# Mutating a minibinder against an allophanate hydrolase C-terminal domain

The binder covers a surface made of a helix, neighboring strands and loops, where hydrophobic side chains lie among charged ones. This surface belongs to an allophanate hydrolase C-terminal domain-containing protein from the CS clade.

Target sequence: MAAKLNLVLAGAHMSGLALNHQVLGLGATLVKACKTAPLYKMYSLGPRPALIRQGADGECGHSFQVEVWAFPIERVGEFLRDGVKPPLCIGDVVLEDGSSEKGFLGEAYAVRDAEEVSSFGGWRAYLASKQ

Starting binder, 64 residues: SKKNKDGIVYEYAIRRVKRPKQILVDALVEEFAKNGMTDEDRETIRELSAGFDAAIADLERKAQ

A model of the two together, with the target as the first chain:
Amino acid sequence: MAAKLNLVLAGAHMSGLALNHQVLGLGATLVKACKTAPLYKMYSLGPRPALIRQGADGECGHSFQVEVWAFPIERVGEFLRDGVKPPLCIGDVVLEDGSSEKGFLGEAYAVRDAEEVSSFGGWRAYLASKQ
Amino acid sequence: SKKNKDGIVYEYAIRRVKRPKQILVDALVEEFAKNGMTDEDRETIRELSAGFDAAIADLERKAQ
Repeated sequence: MAAKLNLVLAGAHMSGLALNHQVLGLGATLVKACKTAPLYKMYSLGPRPALIRQGADGECGHSFQVEVWAFPIERVGEFLRDGVKPPLCIGDVVLEDGSSEKGFLGEAYAVRDAEEVSSFGGWRAYLASKQ
Repeated sequence: SKKNKDGIVYEYAIRRVKRPKQILVDALVEEFAKNGMTDEDRETIRELSAGFDAAIADLERKAQ
């Protein structure tokens, strides 16, 4: 069996959303839907969210609905080349069970003027609120 | 090959892929080292690196 790498997806690449086809096209499979630890804020960049890690102790943050996807290891480079654009970057995402997986985080400079959307609890819920 | 705005765009794209390659490879090496790296682990790292290198090489060809 080919090796896989888990990546946490918090935005438009999640199942049923606009960019999920990029994930499915690489042969990735959904491992689980879960929440982050309450360590983040979420901002809208328009078509994409930015998930921003808050203070080291997590004292001011929210938990967000995310998805863990397993990518064929040899396809991860393609995904990052084709599917991930600035200001998103790869970092550690702490999940509600205390575990950590690599995932997509926003860089703080990009959200200085962005709408905070943390109250929706996730990008899927935010998009649903706009229909 | 073009030496105009398209070449500059591909050079930026190449840099953008090299950084996460280093981050992910280093993270995987660190994880495997915790339990003693096996030959299977080394092959997994090679496969990850090769996939990144193929994606980068494609961009490098387009940048020329």

At the outset, the binder's first helix reaches target Leu5, Leu80, Pro86, Ile90 and Lys102, while its second lies along the target helix from Ile73 to Arg81. Every structure here is predicted, and every outcome is computed from those structures rather than measured.

All mutations are in the binder. Each variant is built on and compared with the best design so far, called the parent sequence.

## Glutamate 47 to glutamine

What does removing a charge from the second helix do? It is predicted to stabilize the complex, and this variant becomes the parent sequence.

Both side chains rest against target Ile73, but a neutral amide may suit that hydrophobic neighbor better. Elsewhere, binder Leu28 gains target Leu5, while binder Pro20, Leu24 and Ala55 lose their respective links to target Leu80, Ile90 and Arg81.

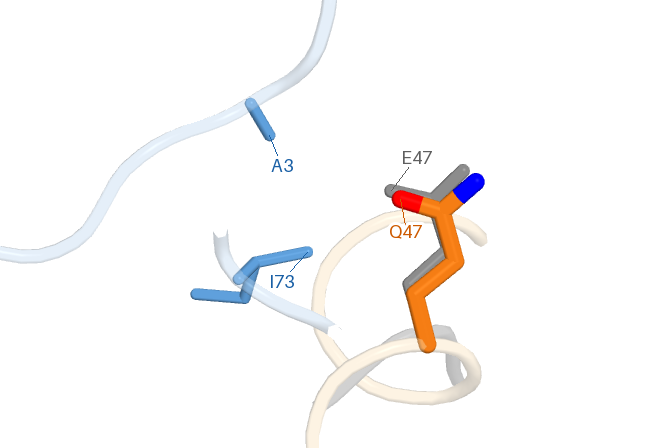
Glutamate 47 to glutamine near target Ala3 and Ile73, with the old side chain gray, the new one orange and target residues blue. Each close-up shows one of several predicted models, with close polar atoms joined by dashes; the description keeps to bonds found in a majority of the models.

## Threonine 44 to lysine, glycine 51 to histidine, phenylalanine 52 to leucine

How does the second helix take these mutations together? The variant scores far below the parent sequence, with no reliable placement on the target.

Thr44 ordinarily meets target Ala3 and Ile73, and Phe52 covers target Val76, Gly77 and Leu80. Gly51 just grazes the target helix, so histidine may crowd it, though the three effects cannot be separated.

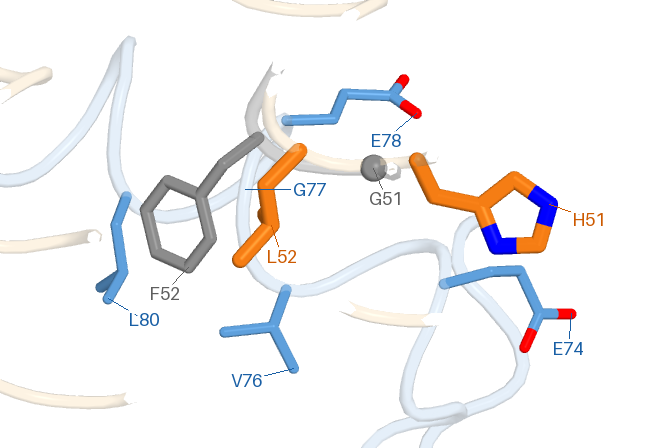
Phenylalanine 52 to leucine and glycine 51 to histidine, overlaid on the parent pose beside target Glu74, Val76, Gly77, Glu78 and Leu80.

## Aspartate 41 to glutamate, leucine 48 to tyrosine

Is there room for larger side chains in the second helix? The calculation strongly disfavors this pair, and the binder's position becomes uncertain.

Asp41 has no lasting target contact, whereas Leu48 nestles against target Ile73 and Val76. A bulky, polar-tipped ring may fit poorly there, although it is not tested alone.

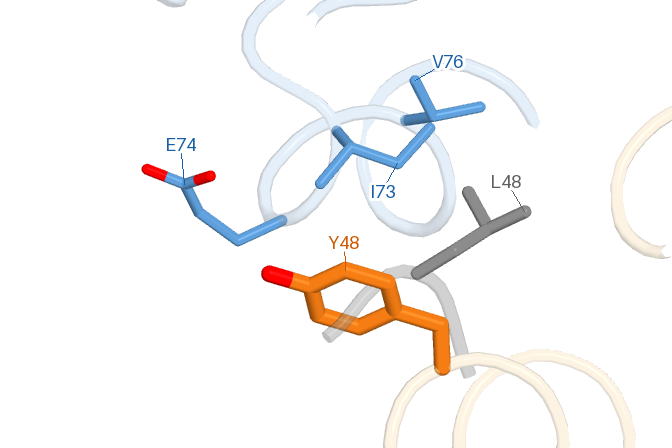
Leucine 48 to tyrosine beside target Ile73, Glu74 and Val76.

## Valine 17 to glutamine, leucine 48 to methionine, phenylalanine 52 to isoleucine

What happens when hydrophobic residues change in both helices? Predicted binding diminishes sharply, leaving no dependable pose.

Val17 loses its modelled place against target Arg81. Methionine and isoleucine remain hydrophobic, so if they contribute to the drop, shape probably matters along target Ile73, Val76 and Leu80.

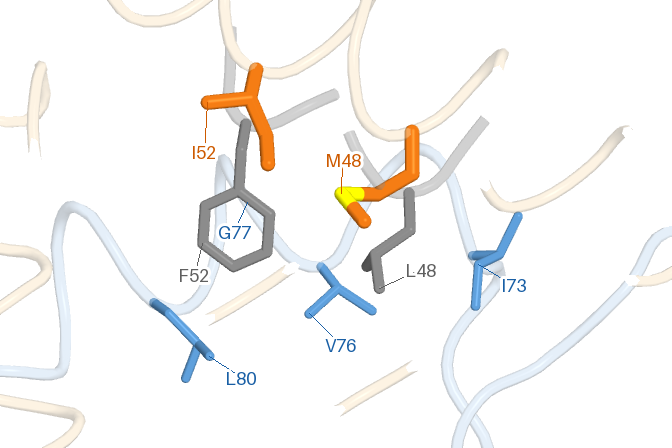
Phenylalanine 52 to isoleucine and leucine 48 to methionine, overlaid on the parent pose beside target Ile73, Val76, Gly77 and Leu80.

## Leucine 24 to tyrosine

How does a ring fare at this first-helix position? It is predicted to destabilize the complex severely.

Leu24 leans on target Lys102, near the hydrophobic Leu5 and Leu80. With tyrosine no convincing arrangement emerges, suggesting that the space cannot accommodate a rigid ring with a hydroxyl tip.

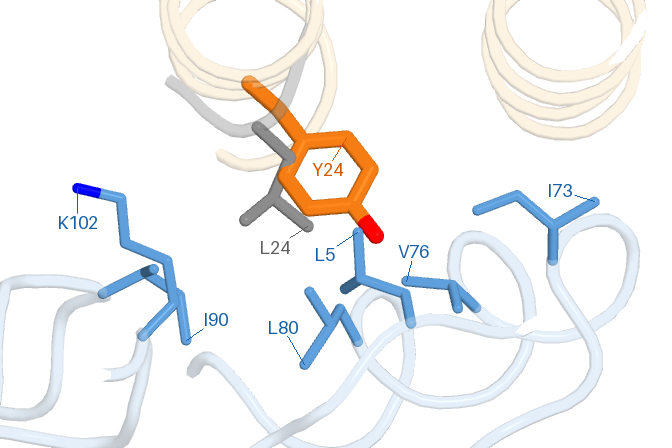
Leucine 24 to tyrosine, overlaid on the parent pose among target Leu5, Ile73, Val76, Leu80, Ile90 and Lys102.

## Alanine 13 to methionine, isoleucine 23 to tyrosine

What does added bulk do elsewhere in the first helix? This pair is predicted to boost binding, and both mutations enter the parent sequence.

Ile23 touches only target Lys102. Tyr23 also reaches target Ile90 and Gly91 and hydrogen-bonds to Asp92 and Lys102, a plausible benefit of a ring with a polar tip. Position 13 makes no consistent contact either way, but an indirect contribution remains possible. Binder Pro20 and Ala55 recover their earlier links, and Leu28 loses its own.

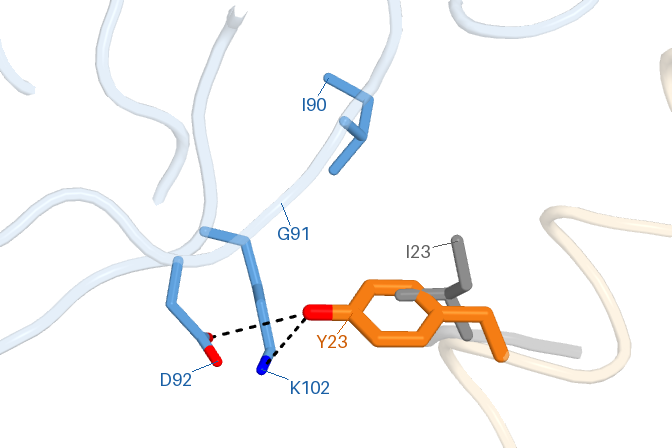
Isoleucine 23 to tyrosine beside target Ile90, Gly91, Asp92 and Lys102.

## Arginine 16 to methionine, leucine 24 to glutamine, phenylalanine 52 to leucine

Can the helices trade polar and nonpolar character this way? The variant scores far lower and cannot be placed with confidence.

Arg16 lies against target Pro86, and methionine lacks its hydrogen-bonding tip. Gln24 brings polarity near hydrophobic target residues, while Leu52 offers less surface than phenylalanine. Any of these could contribute.

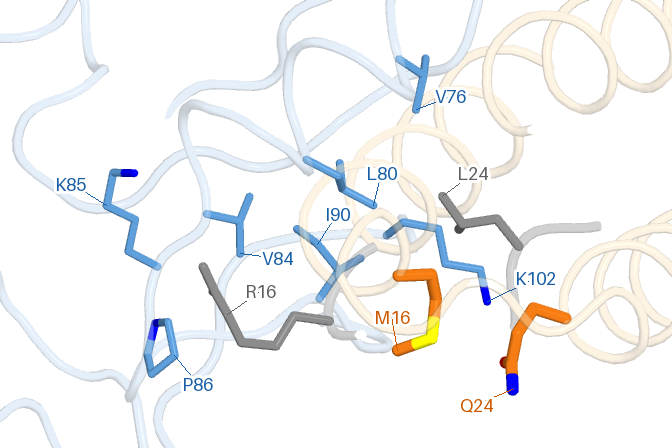
Leucine 24 to glutamine and arginine 16 to methionine, overlaid on the parent pose near target Leu80, Val84, Pro86, Ile90 and Lys102.

## Tyrosine 23 to valine, leucine 48 to phenylalanine, lysine 62 to glutamate

What if the first helix gives up a ring while the second gains one and reverses a charge? The calculation heavily disfavors the combination, and the pose is unresolved.

Valine cannot make Tyr23's hydrogen bonds to target Asp92 and Lys102, and Phe48 may crowd target Ile73 and Val76. Lys62 has no regular target partner to lose.

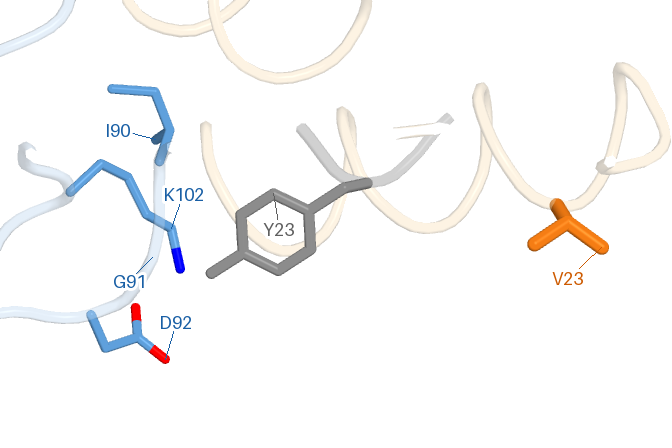
Tyrosine 23 to valine, overlaid on the parent pose beside target Ile90, Gly91, Asp92 and Lys102.

## Tyrosine 12 to glutamate, proline 20 to phenylalanine, tyrosine 23 to isoleucine

What comes of redistributing the first helix's rings? The variant scores above the parent sequence and replaces it, carrying all three mutations forward.

Pro20 touches target Leu80, while Phe20 spans Leu80, Val84 and Ile90. Covering that hydrophobic patch may outweigh the hydrogen bonds lost as position 23 reverts, though no mutation is isolated. Position 12 only skims target Pro86, before and after.

Binder Asp6 also gains a salt bridge to target Lys85, and binder Arg16 a hydrogen bond to the target Leu88 backbone. Ala55 loses its backbone hydrogen bond to target Arg81.

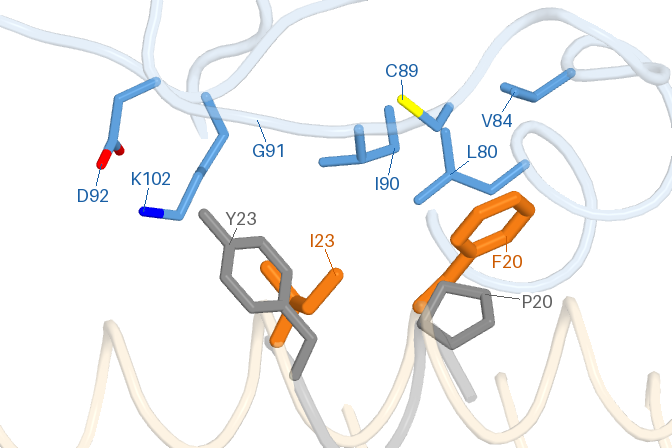
Tyrosine 23 to isoleucine and proline 20 to phenylalanine near target Leu80, Val84, Ile90, Asp92 and Lys102.

## Phenylalanine 20 to tryptophan

Does a larger ring matter here? The variant scores about level with the parent sequence, which keeps Phe20.

Tryptophan retains target Leu80, Val84 and Ile90 and adds Cys89, while binder Leu48 picks up target Leu5. Phenylalanine may already cover the useful part of the patch.

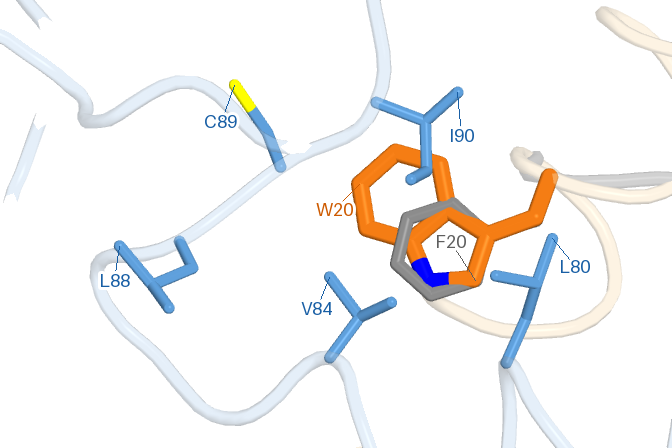
Phenylalanine 20 to tryptophan beside target Leu80, Val84, Leu88, Cys89 and Ile90.

## Valine 9 to serine

What does a small polar residue do in the binder's opening loop? It is predicted to diminish binding greatly, and the pose becomes unreliable.

Val9 has no persistent target partner, so the contacts do not explain this result. It might help organize the binder itself.

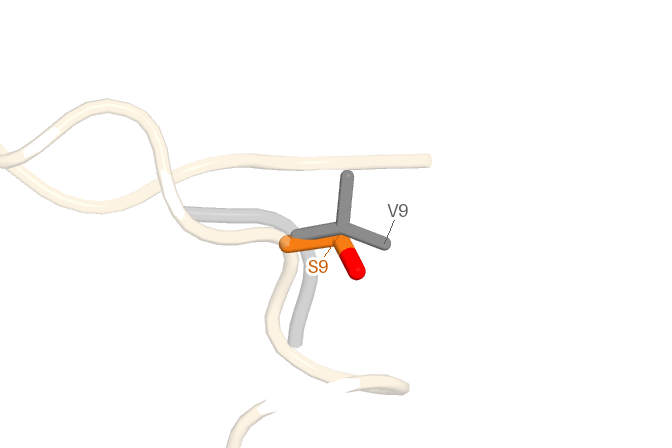
Valine 9 to serine, overlaid on the parent pose, with no target residue near enough to draw.

## Leucine 24 to methionine

How does a flexible hydrophobic chain compare with leucine? Predicted binding is essentially unchanged, and Leu24 stays.

Leu24 now touches target Leu5, Leu80 and Lys102. Methionine keeps these and adds Leu7, while binder Leu48 reaches target Leu5 and Ala55 regains its hydrogen bond. Methionine can presumably bend into a space that tyrosine cannot, but extra contacts need not bring a gain.

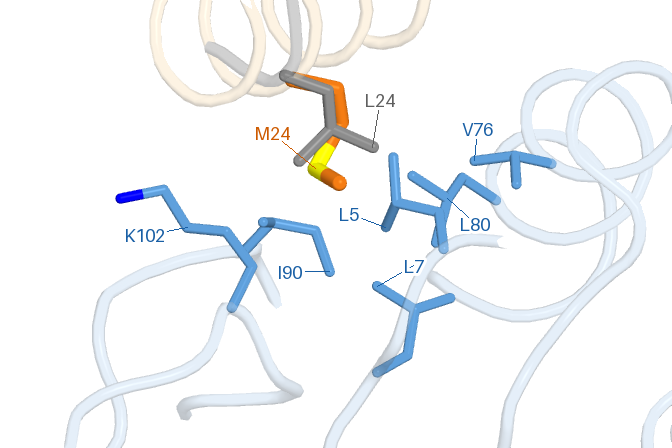
Leucine 24 to methionine among target Leu5, Leu7, Val76, Leu80, Ile90 and Lys102.

## Aspartate 6 to glycine, isoleucine 8 to threonine, leucine 28 to valine

What follows from trimming the loop and first helix? The complex is predicted to be much less stable.

Asp6's salt bridge to target Lys85 disappears, along with Ile8's light touch on target Lys85 and Pro86. Leu28 is back against target Leu5 in the parent sequence, but the shorter valine does not hold that contact. These losses may add up.

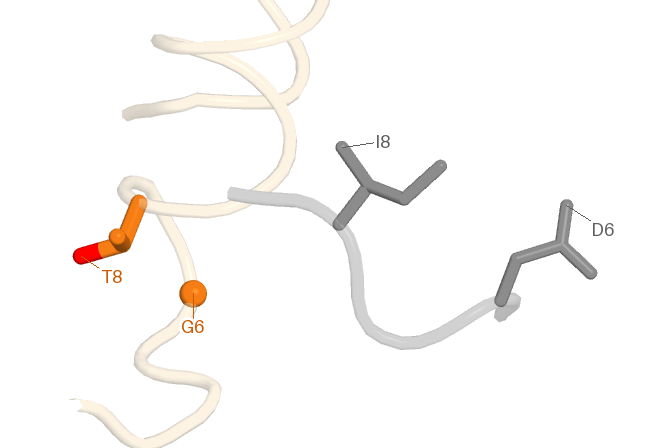
Isoleucine 8 to threonine and aspartate 6 to glycine, with the old binder overlaid on the new pose and no target residue near enough to draw.

## Isoleucine 23 to valine, leucine 48 to tyrosine

Can one helix shed bulk while the other adds it? This variant falls far below the parent sequence in the calculation, without a trustworthy pose.

Valine shortens the side chain meeting target Lys102, and tyrosine again enlarges the one facing target Ile73 and Val76. Both mutations have appeared in disfavored combinations, so either could be responsible.

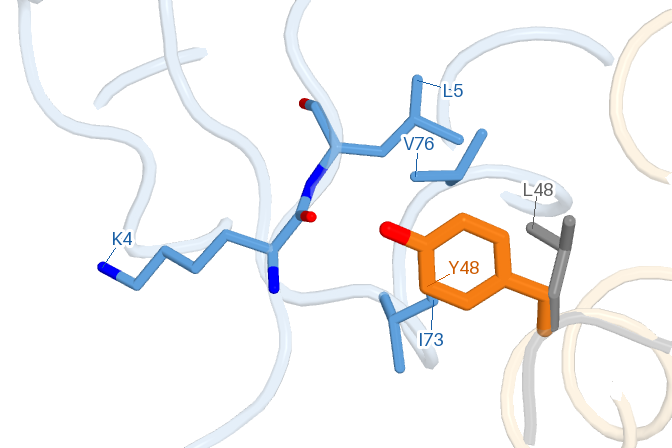
Leucine 48 to tyrosine, overlaid on the parent pose near target Lys4, Leu5, Ile73 and Val76.

## Aspartate 58 to asparagine, leucine 59 to histidine

How does the second helix's far end respond? The pair is strongly disfavored by the calculation, which leaves the binder's placement in doubt.

Asp58 forms a salt bridge with target Arg81, and Leu59 lies against that same arginine. Asparagine removes the complementary charge and histidine makes the packing more polar, so both interactions probably suffer.

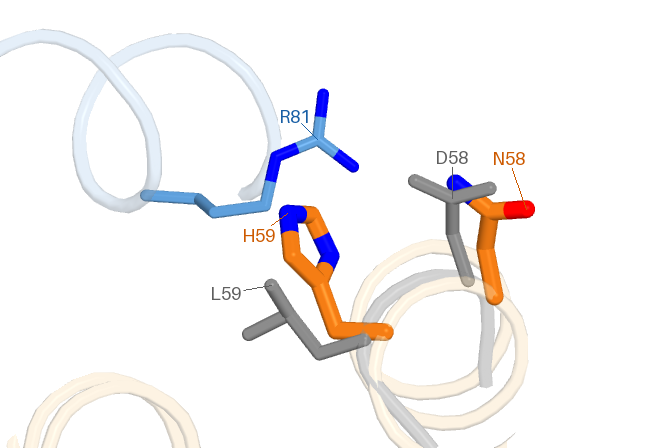
Aspartate 58 to asparagine and leucine 59 to histidine, overlaid on the parent pose beside target Arg81.

## Aspartate 58 to tryptophan

Can an aromatic ring stand in for the acid? By itself, this mutation is predicted to destabilize the complex greatly.

Tryptophan can stack on arginine, but no credible pose with target Arg81 appears. Together with the asparagine variant, this suggests that the negative charge matters, although bulk may also interfere.

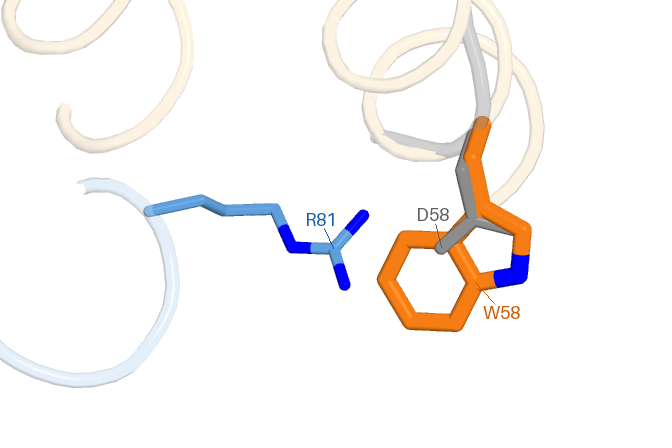
Aspartate 58 to tryptophan, overlaid on the parent pose beside target Arg81.

## Arginine 16 to methionine, leucine 24 to serine

What if the first helix loses a charge and gains a hydroxyl? Predicted binding drops steeply, and no arrangement is well supported.

Arg16 now hydrogen-bonds to the backbone of target Val84 and Leu88, which methionine's side chain cannot do. Serine is probably too small and polar to replace Leu24 against target Leu5 and Leu80. Their separate costs are unknown.

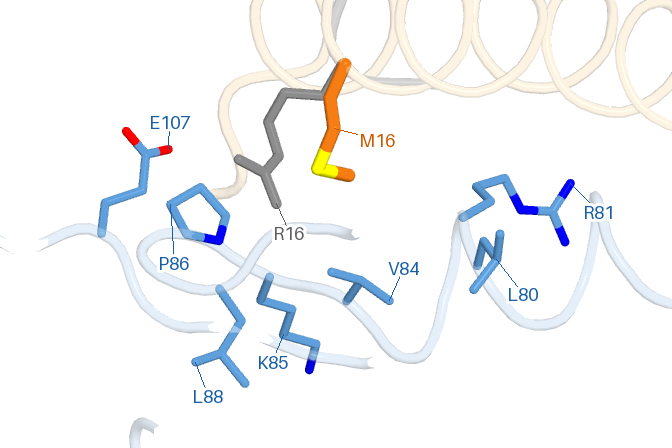
Arginine 16 to methionine, overlaid on the parent pose near target Val84, Lys85, Pro86, Leu88 and Glu107.

## Leucine 48 to isoleucine, phenylalanine 52 to tyrosine, alanine 55 to glutamine

What does reshaping the middle of the second helix do? The variant scores far beneath the parent sequence, with an uncertain pose.

Isoleucine shifts the branching beside target Ile73 and Val76, tyrosine adds a hydroxyl near target Leu80, and glutamine lengthens Ala55 against target Arg81. A snug fit may not absorb all three.

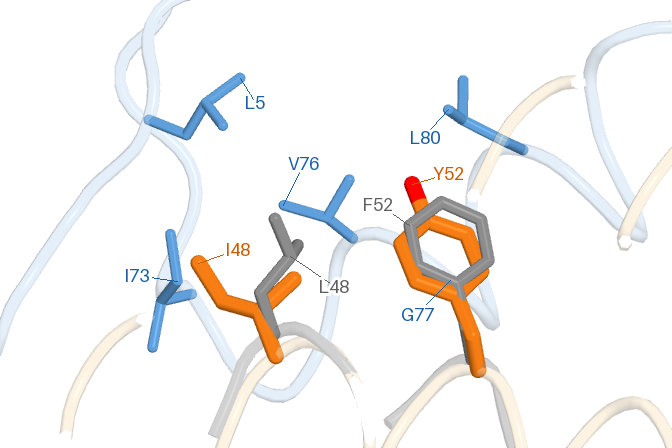
Phenylalanine 52 to tyrosine and leucine 48 to isoleucine, overlaid on the parent pose near target Leu5, Ile73, Val76, Gly77 and Leu80.

## Methionine 13 to phenylalanine

How does a ring fare early in the first helix? The calculation disfavors it by a wide margin and finds no settled pose.

Met13 only brushes target Arg81, so lost contact explains little. Since alanine and methionine are both accommodated, the rigid ring may crowd the target or disturb the binder.

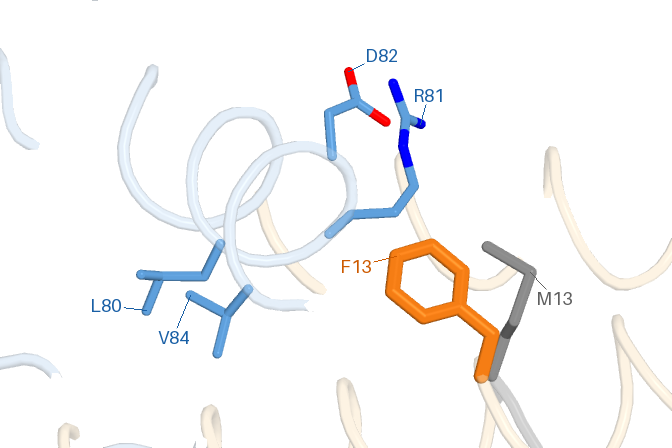
Methionine 13 to phenylalanine, overlaid on the parent pose near target Leu80, Arg81, Asp82 and Val84.

## What this target wants from a binder

The best design carries tyrosine 12 to glutamate, alanine 13 to methionine, proline 20 to phenylalanine and glutamate 47 to glutamine. It scores far above the start, and its interface is predicted with confidence.

Final sequence: SKKNKDGIVYEEMIRRVKRFKQILVDALVEEFAKNGMTDEDRETIRQLSAGFDAAIADLERKAQ

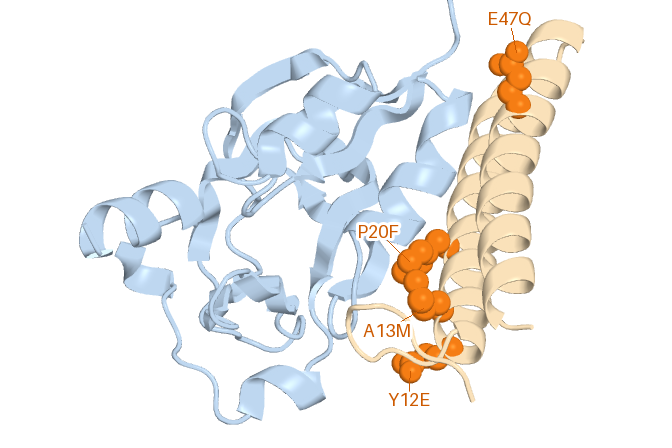
The final complex, with the target pale blue, the binder pale orange and side chains that differ from the start as orange spheres.

On the binder's first helix, the predictions favor phenylalanine or tryptophan at 20, over target Leu80, Val84 and Ile90. They favor leucine or methionine at 24, beside target Leu5, Leu80 and Lys102. Position 23 accepts isoleucine or tyrosine, each in its own sequence context.

On the second helix, they favor neutral Gln47 against target Ile73, with Leu48 and Phe52 along the hydrophobic face of the target helix. Every variant replacing either of the latter two scores far lower, though always with other mutations present.

Around this core, the favored design pairs binder Asp58 with target Arg81, flanked by binder Val17, Ala55 and Leu59. Binder Arg16 hydrogen-bonds to the target backbone, and binder Asp6 meets target Lys85.

The clearest things to avoid, according to the predictions, are tyrosine at 24, tryptophan at 58, phenylalanine at 13 and serine at 9. Each is strongly disfavored on its own, even where the original residue makes little or no target contact.